The target was the Fe-S cluster assembly protein HesB from Streptosporangiaceae.

Target sequence: MLTLTDNAVEAIRDLMVGEDVPADAGLRISPKPDEAGTLEVALASTPQAGDQVVEKEDVRVFVAEEAVPILDDKSLDAQPGTPGHPTFRLDRVT

Starting antibody Fv, numbered sequentially along each chain: VH: EVTLKESGPALVKPTQTLTLTCTFSGFSLDDPGFSAGWIRQPPGKALEWLANIYSVGLISYNPSLKNRLTISKDTSKNQVVLTMTNMDPVDTATYYCARIRRKAFDVWGQGTMVTVSS VL: DIQMTQSPSSLSASVGDRVTITCLASEDINNELAWYQQKPGKAPKLLIYAADNLESGVPSRFSGSGSGTDYTLTISSLQPEDFATYYCQQSYKSSTTFGGGTKVEIK

The predicted pose of the binder on its target:
């Protein structure tokens, strides 16, 4: 199951505040439709059918069913980018 | 100055699909922080929220109606579009679009009355 | 789904009276509450956002207060043009909800 670093939790929390979105929204990770092997992230209000829900503290990540096997041994991390636009990356847990 | 105007049919038959368009003036849908929603009001009744679309692409629907609703943005036409399937006489209402700022509907259109009748 | 219970459903008051309208949320909404005024045949108008922030151009006789689940709209000195229906609305969760409305009648 995908894990979240403390940096990722803080970055997701800041996105929710900075974009003025509802408190129950989460970050969704899914395959990019026109780029095989590439993932994309976006805010979502609810998980889609088949999504894996990963929660830590007050934030949620929704993992598209197709992405679950790819992310099972990964950790989502973040670092500061442009203010209000953090950069996310995936690290292997092992 | 930002203004919003709803457009769509005034009369719809039961089972038909309603398509409503909200056209924005004095503001671009491409601008950061621009978000919009749809609200309806049956005659003499309370306001009922339908759907929101946020500047970041987040979409939310009224859960009791979500299987009937679709909201989208067309930034090239400066429009937000709501589609509602399987219309019924109980859906007769005035339909409003509104801009979302600071988690509130700060600018409203004048509304468009939609009657669902045989 | 967060339910918003608004009271009273209607009231009558005289010009110059202090009027209070309450809105009760079924769970904590962290001050993410707005108040709207709607006159007959017109679209709603935003009065208050984030529980206690007055929207630009709204008369200072309107104020909002409260926290957690309990919120209040106050009109400090009712004017003839304040005849309207008032709605609260929570924006804390994605499934946003309105209160049932309070009709204010001027005697």
């Amino acid at each position: 199951m995908l894990t979240l670093t403390d940096n990722a939790v803080e970055a997701i929390r800041d996105l929710m505040v900075g974009e003025d979105v509802p408190a129950d929204a989460g970050l969704r990770i899914s395959p990019k439709p026109d780029e095989a092997g590439t993932l994309e992230v976006a805010l979502a209000s609810t998980p889609q059918a088949g999504d894996q829900v990963v929660e830590k503290e007050d934030v949620r990540v929704f993992v598209a069913e197709e992405a679950v096997p790819i992310l099972d041994d990964k950790s989502l991390d973040a670092q500061p980018g442009t203010p209000g636009h953090p950069t996310f990356r995936l690290d292997r847990v092992t | 100055e930002v203004t919003l105007k709803e457009s769509g049919p005034a009369l719809v038959k039961p089972t038909q699909t309603l398509t409503l368009t909200c056209t924005f003036s004095g503001f671009s849908l491409d601008d950061p922080g621009f978000s919009a929603g749809w609200i309806r009001q049956p005659p003499g009744k309370a306001l009922e929220w339908l759907a929101n679309i946020y500047s970041v692409g987040l979409i939310s629907y009224n859960p009791s109606l979500k299987n009937r609703l679709t909201i989208s943005k067309d930034t090239s036409k400066n429009q937000v579009v709501l589609t509602m399937t399987n219309m019924d006489p109980v859906d007769t209402a005035t339909y409003y679009c509104a801009r979302i700022r600071r988690k509130a509907f700060d600018v409203w259109g004048q509304g468009t009355m939609v009657t669902v009748s045989s | 789904d967060i339910q918003m219970t608004q009271s009273p459903s209607s009231l009558s008051a005289s010009v110059g009276d202090r009027v209070t309208i309450t809105c009760l949320a079924s769970e904590d909404i962290n001050n993410e509450l707005a108040w709207y005024q709607q006159k007959p045949g017109k679209a709603p108008k935003l009065l208050i956002y984030a529980a206690d922030n007055l929207e630009s151009g709204v008369p200072s006789r309107f104020s909002g207060s409260g926290s957690g689940t309990d919120y209040t709209l106050t009109i400090s000195s009712l004017q003839p043009e304040d005849f309207a229906t008032y709605y609260c609305q929570q924006s804390y969760k994605s499934s946003t909800t309105f209160g049932g409305g309070t009709k204010v009648e001027i005697k």

All structures and outcomes here were predictions, with no measurements behind them.

The first mutant combined heavy P32Y and V56L. The proline had no lasting target contact, while the valine rested against target E19 and L43. Under these replacements, the interface was predicted to become weaker, and the starting design remained the running best. No reliable binding arrangement emerged, so contacts could not explain the loss.

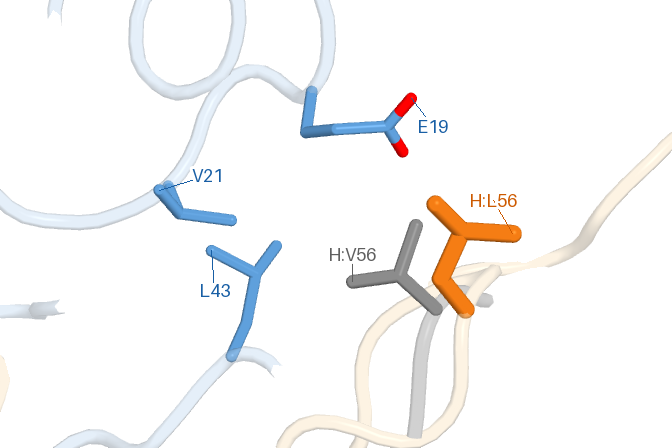
Heavy V56L is shown with the old side chain in gray, the new one in orange, and target E19, V21 and L43 in blue. Dashes in these pictures mark polar contacts in a single prediction; the text counts only contacts that most of the models share.

Heavy Y54F removed the hydroxyl from a ring that touched target P22. With the binder carrying it, predicted affinity held about steady, and it was not kept. The phenylalanine touched target D20 and P22, heavy I100 reached target D20, and heavy L58 lost target V21. The hydroxyl therefore seemed dispensable.

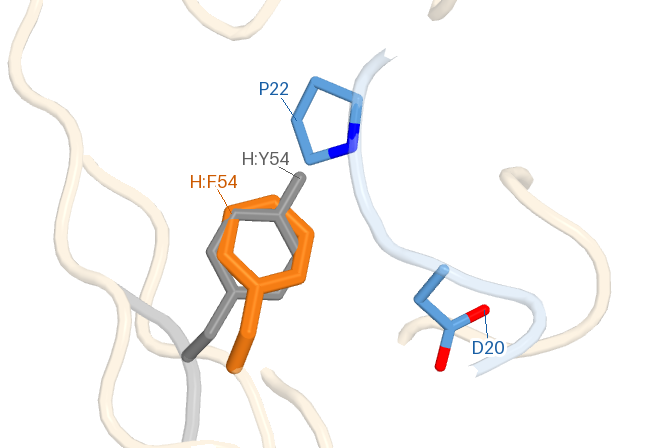
Heavy Y54F is shown beside target D20 and P22.

Heavy L58D came with light S94D. The leucine had nestled against target V21, L43, A44 and S45, while the serine touched target P22 and S45 and hydrogen-bonded to D24. Grafting both onto the running best greatly loosened its modelled grip, leaving no dependable pose. Burying a charge among nonpolar residues, or placing one beside acidic target D24, could each have been costly.

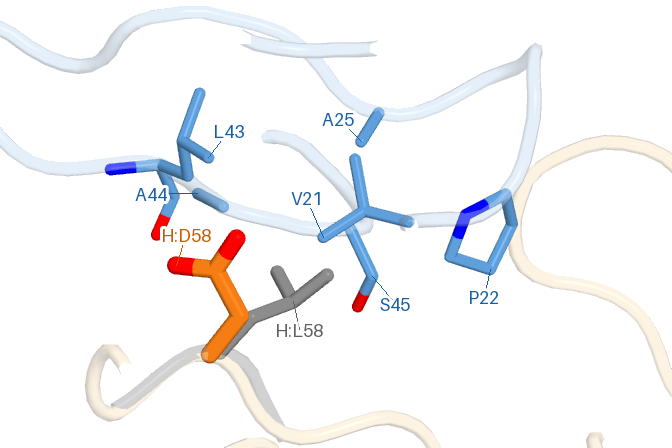
Heavy L58D is laid onto the earlier pose near target V21, L43, A44 and S45.

The next mutant joined heavy P32Y, S35G and V56L with light S91T. Of the old residues, only heavy V56 made steady contacts, with target E19 and L43, though light S91 grazed target P22. In this variant, the computed bond was stronger than in the running best, and all four replacements were carried forward.

Heavy Y32 now lay against target G18, E19 and G84. Heavy L56 kept the valine's contacts, the backbones of heavy S55 and L56 hydrogen-bonded to target E19, and heavy Y54 touched it too. Heavy R102 and K103 lost hydrogen bonds to target D20 and V21, respectively. Since heavy P32Y and V56L had fared worse as a pair, one or both added replacements probably helped indirectly, perhaps by letting the loops settle differently.

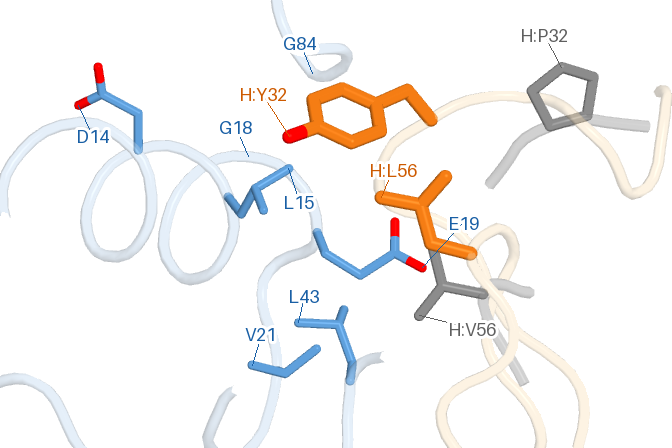
Heavy V56L and P32Y are shown with target G18, E19, L43 and G84.

Heavy Y32P and S60L replaced the tyrosine touching target G18, E19 and G84 and a serine that brushed target S45. Compared with the running best, the pair was predicted to roughly preserve affinity, and it was not adopted. The proline only skimmed target G18 and E19, but heavy L60 reached target P22 and heavy G33 formed a backbone hydrogen bond with target G18. These gains may have offset the losses, which included the hydrogen bond from heavy I59 to target S45.

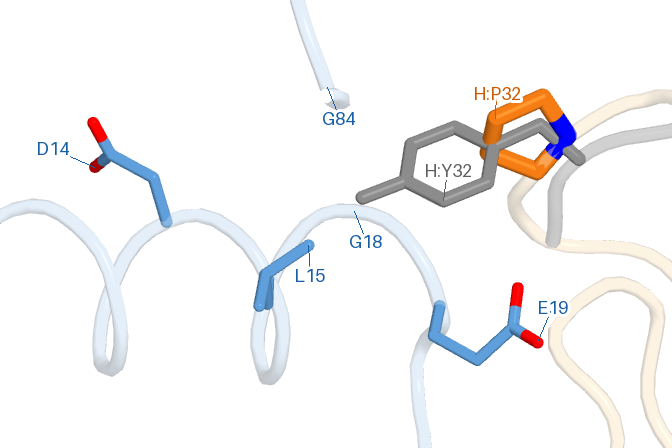
Heavy Y32P is shown near target G18, E19 and G84.

Light S94N enlarged the serine that touched target P22 and S45 and hydrogen-bonded to D24. Under this replacement, the modelled interface became far weaker, and the antibody could not be placed reliably. Asparagine can also form hydrogen bonds, so its size or geometry was the likelier problem.

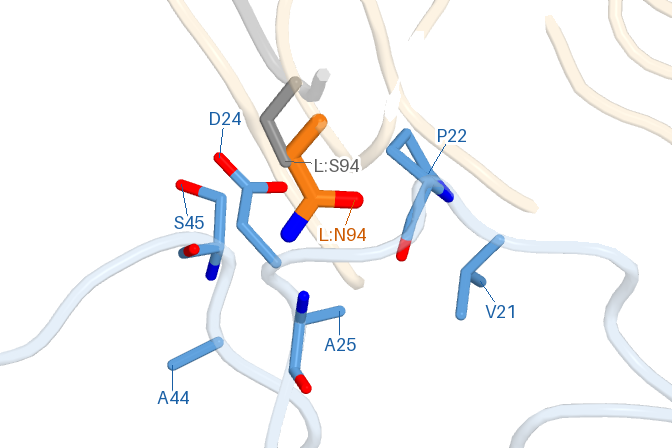
Light S94N is laid onto the earlier pose near target P22, D24 and S45.

Heavy I59N was paired with heavy K103V. The isoleucine's backbone had hydrogen-bonded to target S45, and the lysine had formed a salt bridge with target D20. When the binder carried both, its predicted affinity fell sharply, with no trustworthy structure to inspect. Valine cannot form a salt bridge, which offered one explanation, but the two effects were not separated.

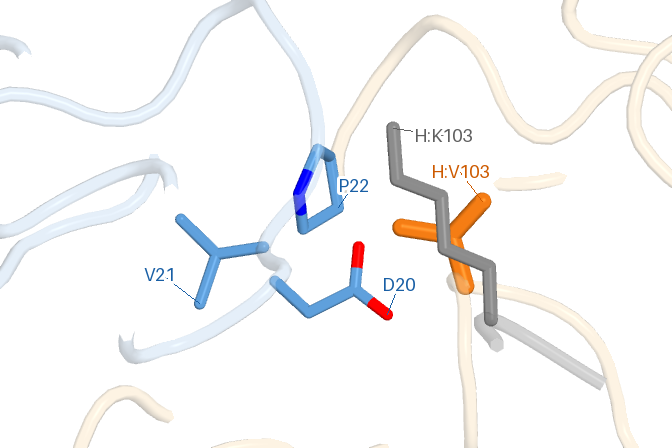
Heavy K103V is shown with target D20, V21 and P22.

Heavy L58T put a shorter, polar residue in place of the leucine contacting target V21, L43, A44 and S45. Grafting it onto the running best loosened the predicted grip severely. No convincing pose was found, and threonine probably could not cover this largely nonpolar patch as leucine had.

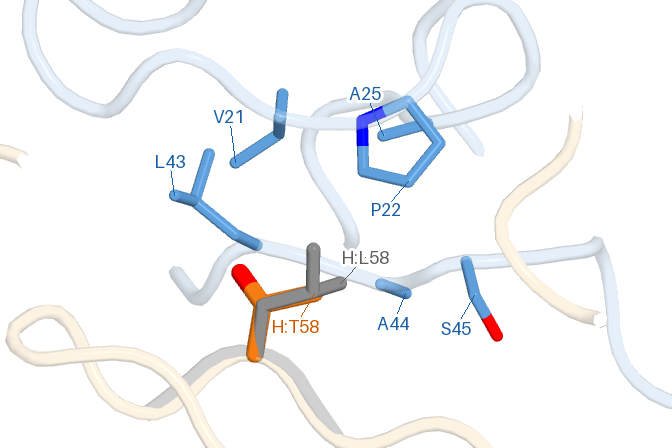
Heavy L58T is laid onto the earlier pose beside target V21, L43, A44 and S45.

Heavy Y32T and L56R changed two neighbours of target E19, the tyrosine also touching target G18 and G84, and the leucine target L43. In this variant, the computed bond was about as strong as in the running best, which stayed in place. The threonine touched only target G18, while the arginine made a salt bridge with target E19 and a hydrogen bond to H85. New polar interactions plausibly made up for lost packing.

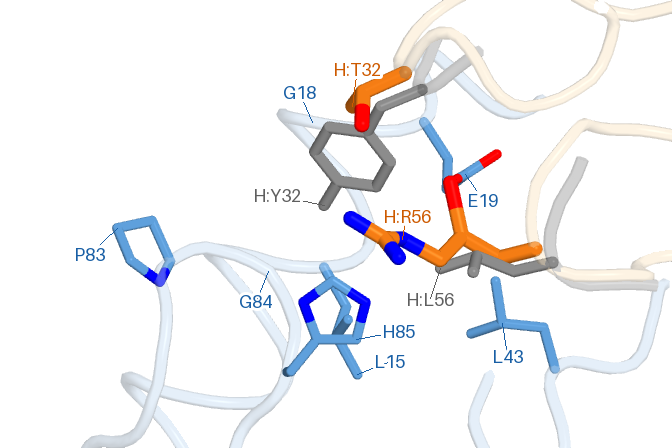
Heavy L56R and Y32T are shown with target G18, E19, L43 and H85.

Light Y92V and K93M altered adjacent residues. The tyrosine had leaned on target A23 and shared a backbone hydrogen bond with it, and the lysine lay against target D24. Compared with the running best, the pair was predicted to reduce affinity greatly. The new contacts were unresolved, but losing the ring or the positive charge near target D24 may have unsettled this loop.

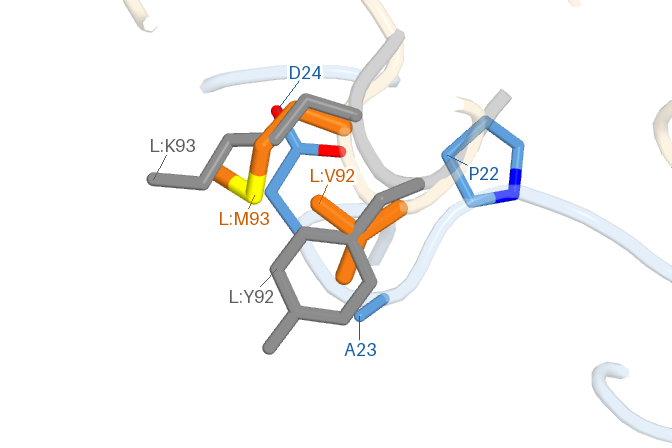
Light Y92V and K93M are shown beside target P22, A23 and D24.

Heavy Y32H and K103L replaced the ring against target G18, E19 and G84 and the lysine paired with target D20. Under these replacements, the interface was expected to become much weaker, and no dependable arrangement emerged. Both mutants lacking this lysine had now fared badly, suggesting that its salt bridge mattered, although neither changed it alone.

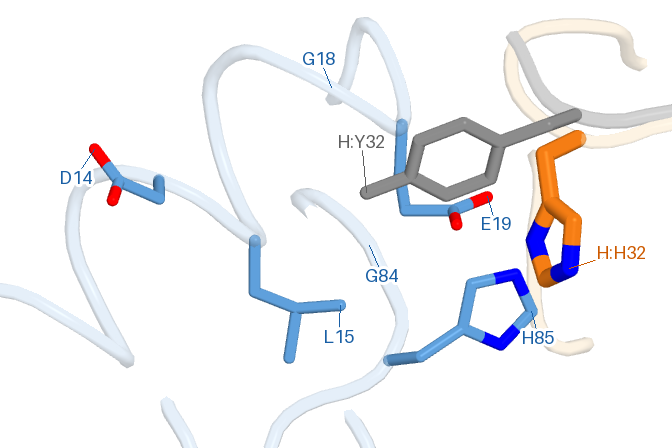
Heavy Y32H is shown near target G18, E19 and G84.

Another mutant combined heavy Y32D, G35S and L56V with light N30D. The tyrosine had touched target G18, E19 and G84 and the leucine target E19 and L43, while the other two made no regular contact. With all four in the binder, predicted affinity fell. Neither aspartate engaged the target, and although the valine still touched target E19 and L43, the backbone hydrogen bonds from heavy positions 55 and 56 disappeared. A poorer hold on target E19 was a likely cause, perhaps compounded by added negative charge near an acidic surface.

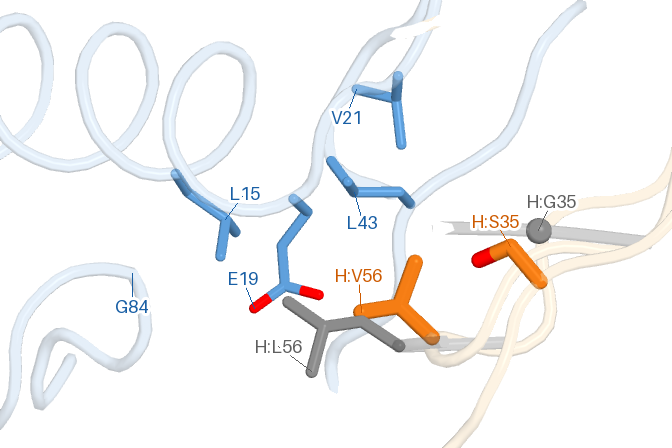
Heavy L56V and G35S are shown with target E19, V21 and L43.

Heavy L29V and F34H changed two residues in the first heavy-chain binding loop, neither in steady contact with the target. Grafting them onto the running best improved its modelled grip, and both were carried forward. The new residues made no lasting contacts either, so the interface did not explain the gain. An effect on loop shape was possible.

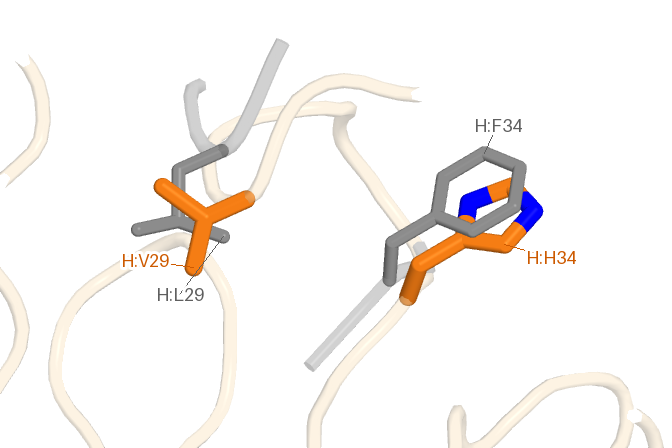
Heavy F34H and L29V are shown with no target residue close enough to draw.

Light S94R introduced a long, charged side chain where serine had met target P22, D24 and S45. In this variant, the predicted bond was far weaker than in the running best, and the pose was uncertain. Even a charge complementary to target D24 did not suffice, which again suggested a site with room only for a small residue.

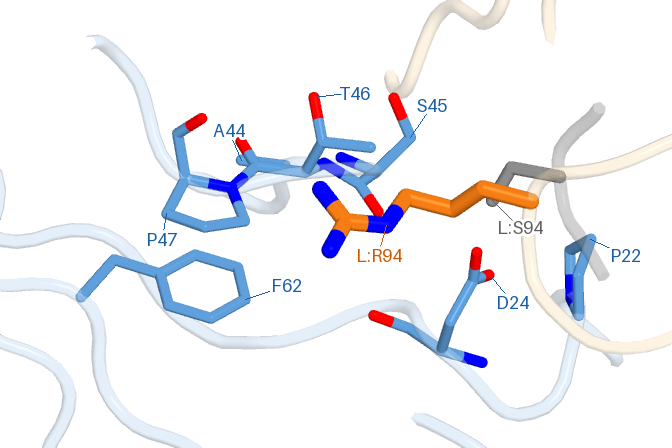
Light S94R is laid onto the earlier pose near target P22, D24 and S45.

Heavy Y32P and L58G removed the ring touching target G18, E19 and G84 and the side chain covering target V21, L43, A44 and S45. Relative to the running best, they were predicted to reduce affinity steeply, and no reliable complex emerged. Because heavy Y32P had been tolerated alongside S60L, the missing leucine was the stronger suspect.

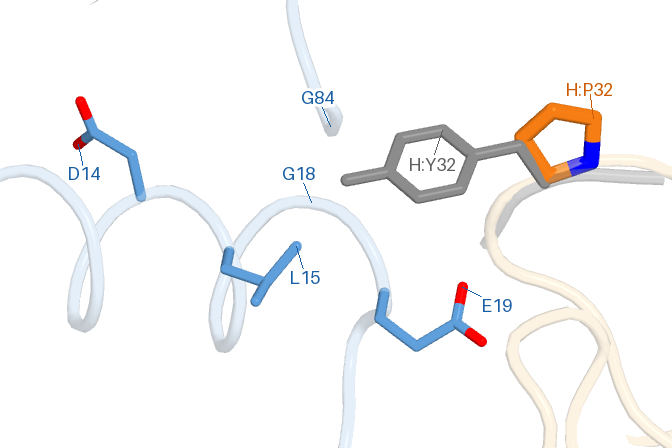
Heavy Y32P is laid onto the earlier pose beside target G18, E19 and G84.

Heavy L58I moved the branch point of the side chain lying against target V21, L43, A44 and S45. Under this replacement, the computed interface became far weaker. Isoleucine kept those contacts except target A44. Heavy G33 and Y54 lost their interactions with target E19, while heavy R102 and K103 gained backbone hydrogen bonds to target D20. The site apparently required leucine's shape as well as its nonpolar character.

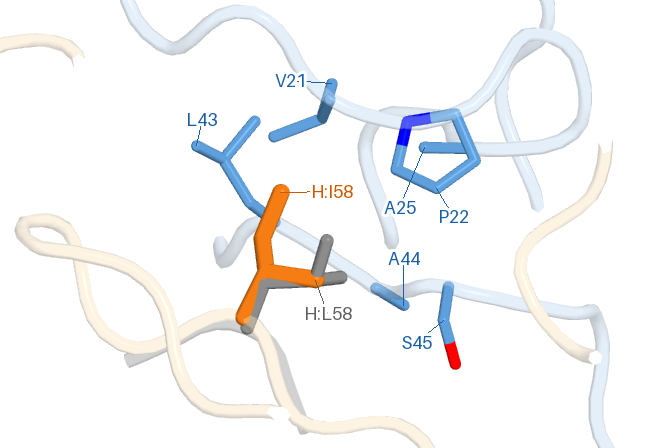
Heavy L58I is shown with target V21, L43, A44 and S45.

Heavy Y54N exchanged the ring spanning target E19, V21 and P22 for a small amide. With the binder carrying it, expected affinity fell. The asparagine made no persistent contact, heavy Y32 lost target G18 and G84, and heavy G33 lost its hydrogen bond to target E19. As phenylalanine had been tolerated earlier, the ring probably supplied packing and supported the neighbouring loop.

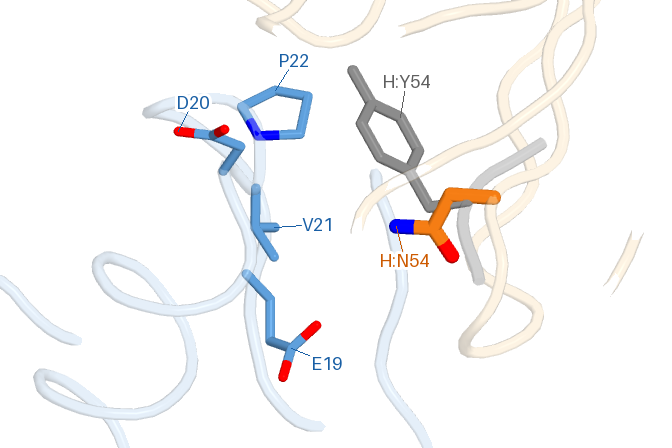
Heavy Y54N is shown near target E19, V21 and P22.

Heavy D31T replaced an aspartate that had no stable target contact. In this variant, the modelled bond was stronger than in the running best, and the replacement was kept. Threonine made no steady contact either, leaving the gain without a direct explanation. Removing a negative charge may have eased repulsion from the acidic target.

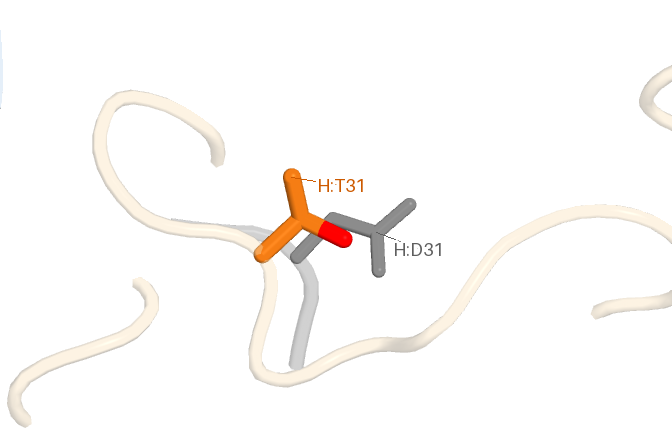
Heavy D31T is shown with no target residue near enough to draw.

That mutant was the best overall, carrying heavy L29V, D31T, P32Y, F34H, S35G and V56L with light S91T. It was predicted to bind far better than the starting design, with moderate confidence in its modelled interface.

Final sequence: VH: EVTLKESGPALVKPTQTLTLTCTFSGFSVDTYGHGAGWIRQPPGKALEWLANIYSLGLISYNPSLKNRLTISKDTSKNQVVLTMTNMDPVDTATYYCARIRRKAFDVWGQGTMVTVSS VL: DIQMTQSPSSLSASVGDRVTITCLASEDINNELAWYQQKPGKAPKLLIYAADNLESGVPSRFSGSGSGTDYTLTISSLQPEDFATYYCQQTYKSSTTFGGGTKVEIK

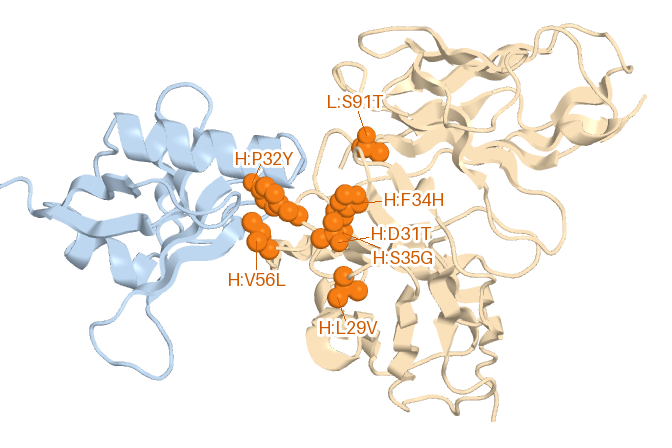
The whole final complex is shown with the target in pale blue, the binder in pale orange, and side chains that differ from the start as orange spheres.

Taken together, the predictions favored a binder that held the target stretch from G18 to D24 and the adjoining patch from L43 to S45. The clearest preferences were leucine at heavy 58, against target V21, L43, A44 and S45, and a small, hydrogen-bonding serine at light 94, beside target D24. An aromatic ring was favored at heavy 54, over target P22. Evidence from paired replacements also supported keeping heavy K103 opposite target D20, the backbone bond from heavy I59 to target S45, and light Y92 and K93 against target A23 and D24.

Around target E19, the favored design used backbone hydrogen bonds from heavy G33, S55 and L56, with packing from heavy Y32 and L56, although positions 32 and 56 accepted some other combinations. Gains also came from residues of the first heavy-chain loop that made no steady contact. The predictions argued against shortening, rebranching or charging heavy L58, enlarging light S94, removing the ring at heavy 54 and, less certainly, losing positive charge or adding negative charge near this acidic surface.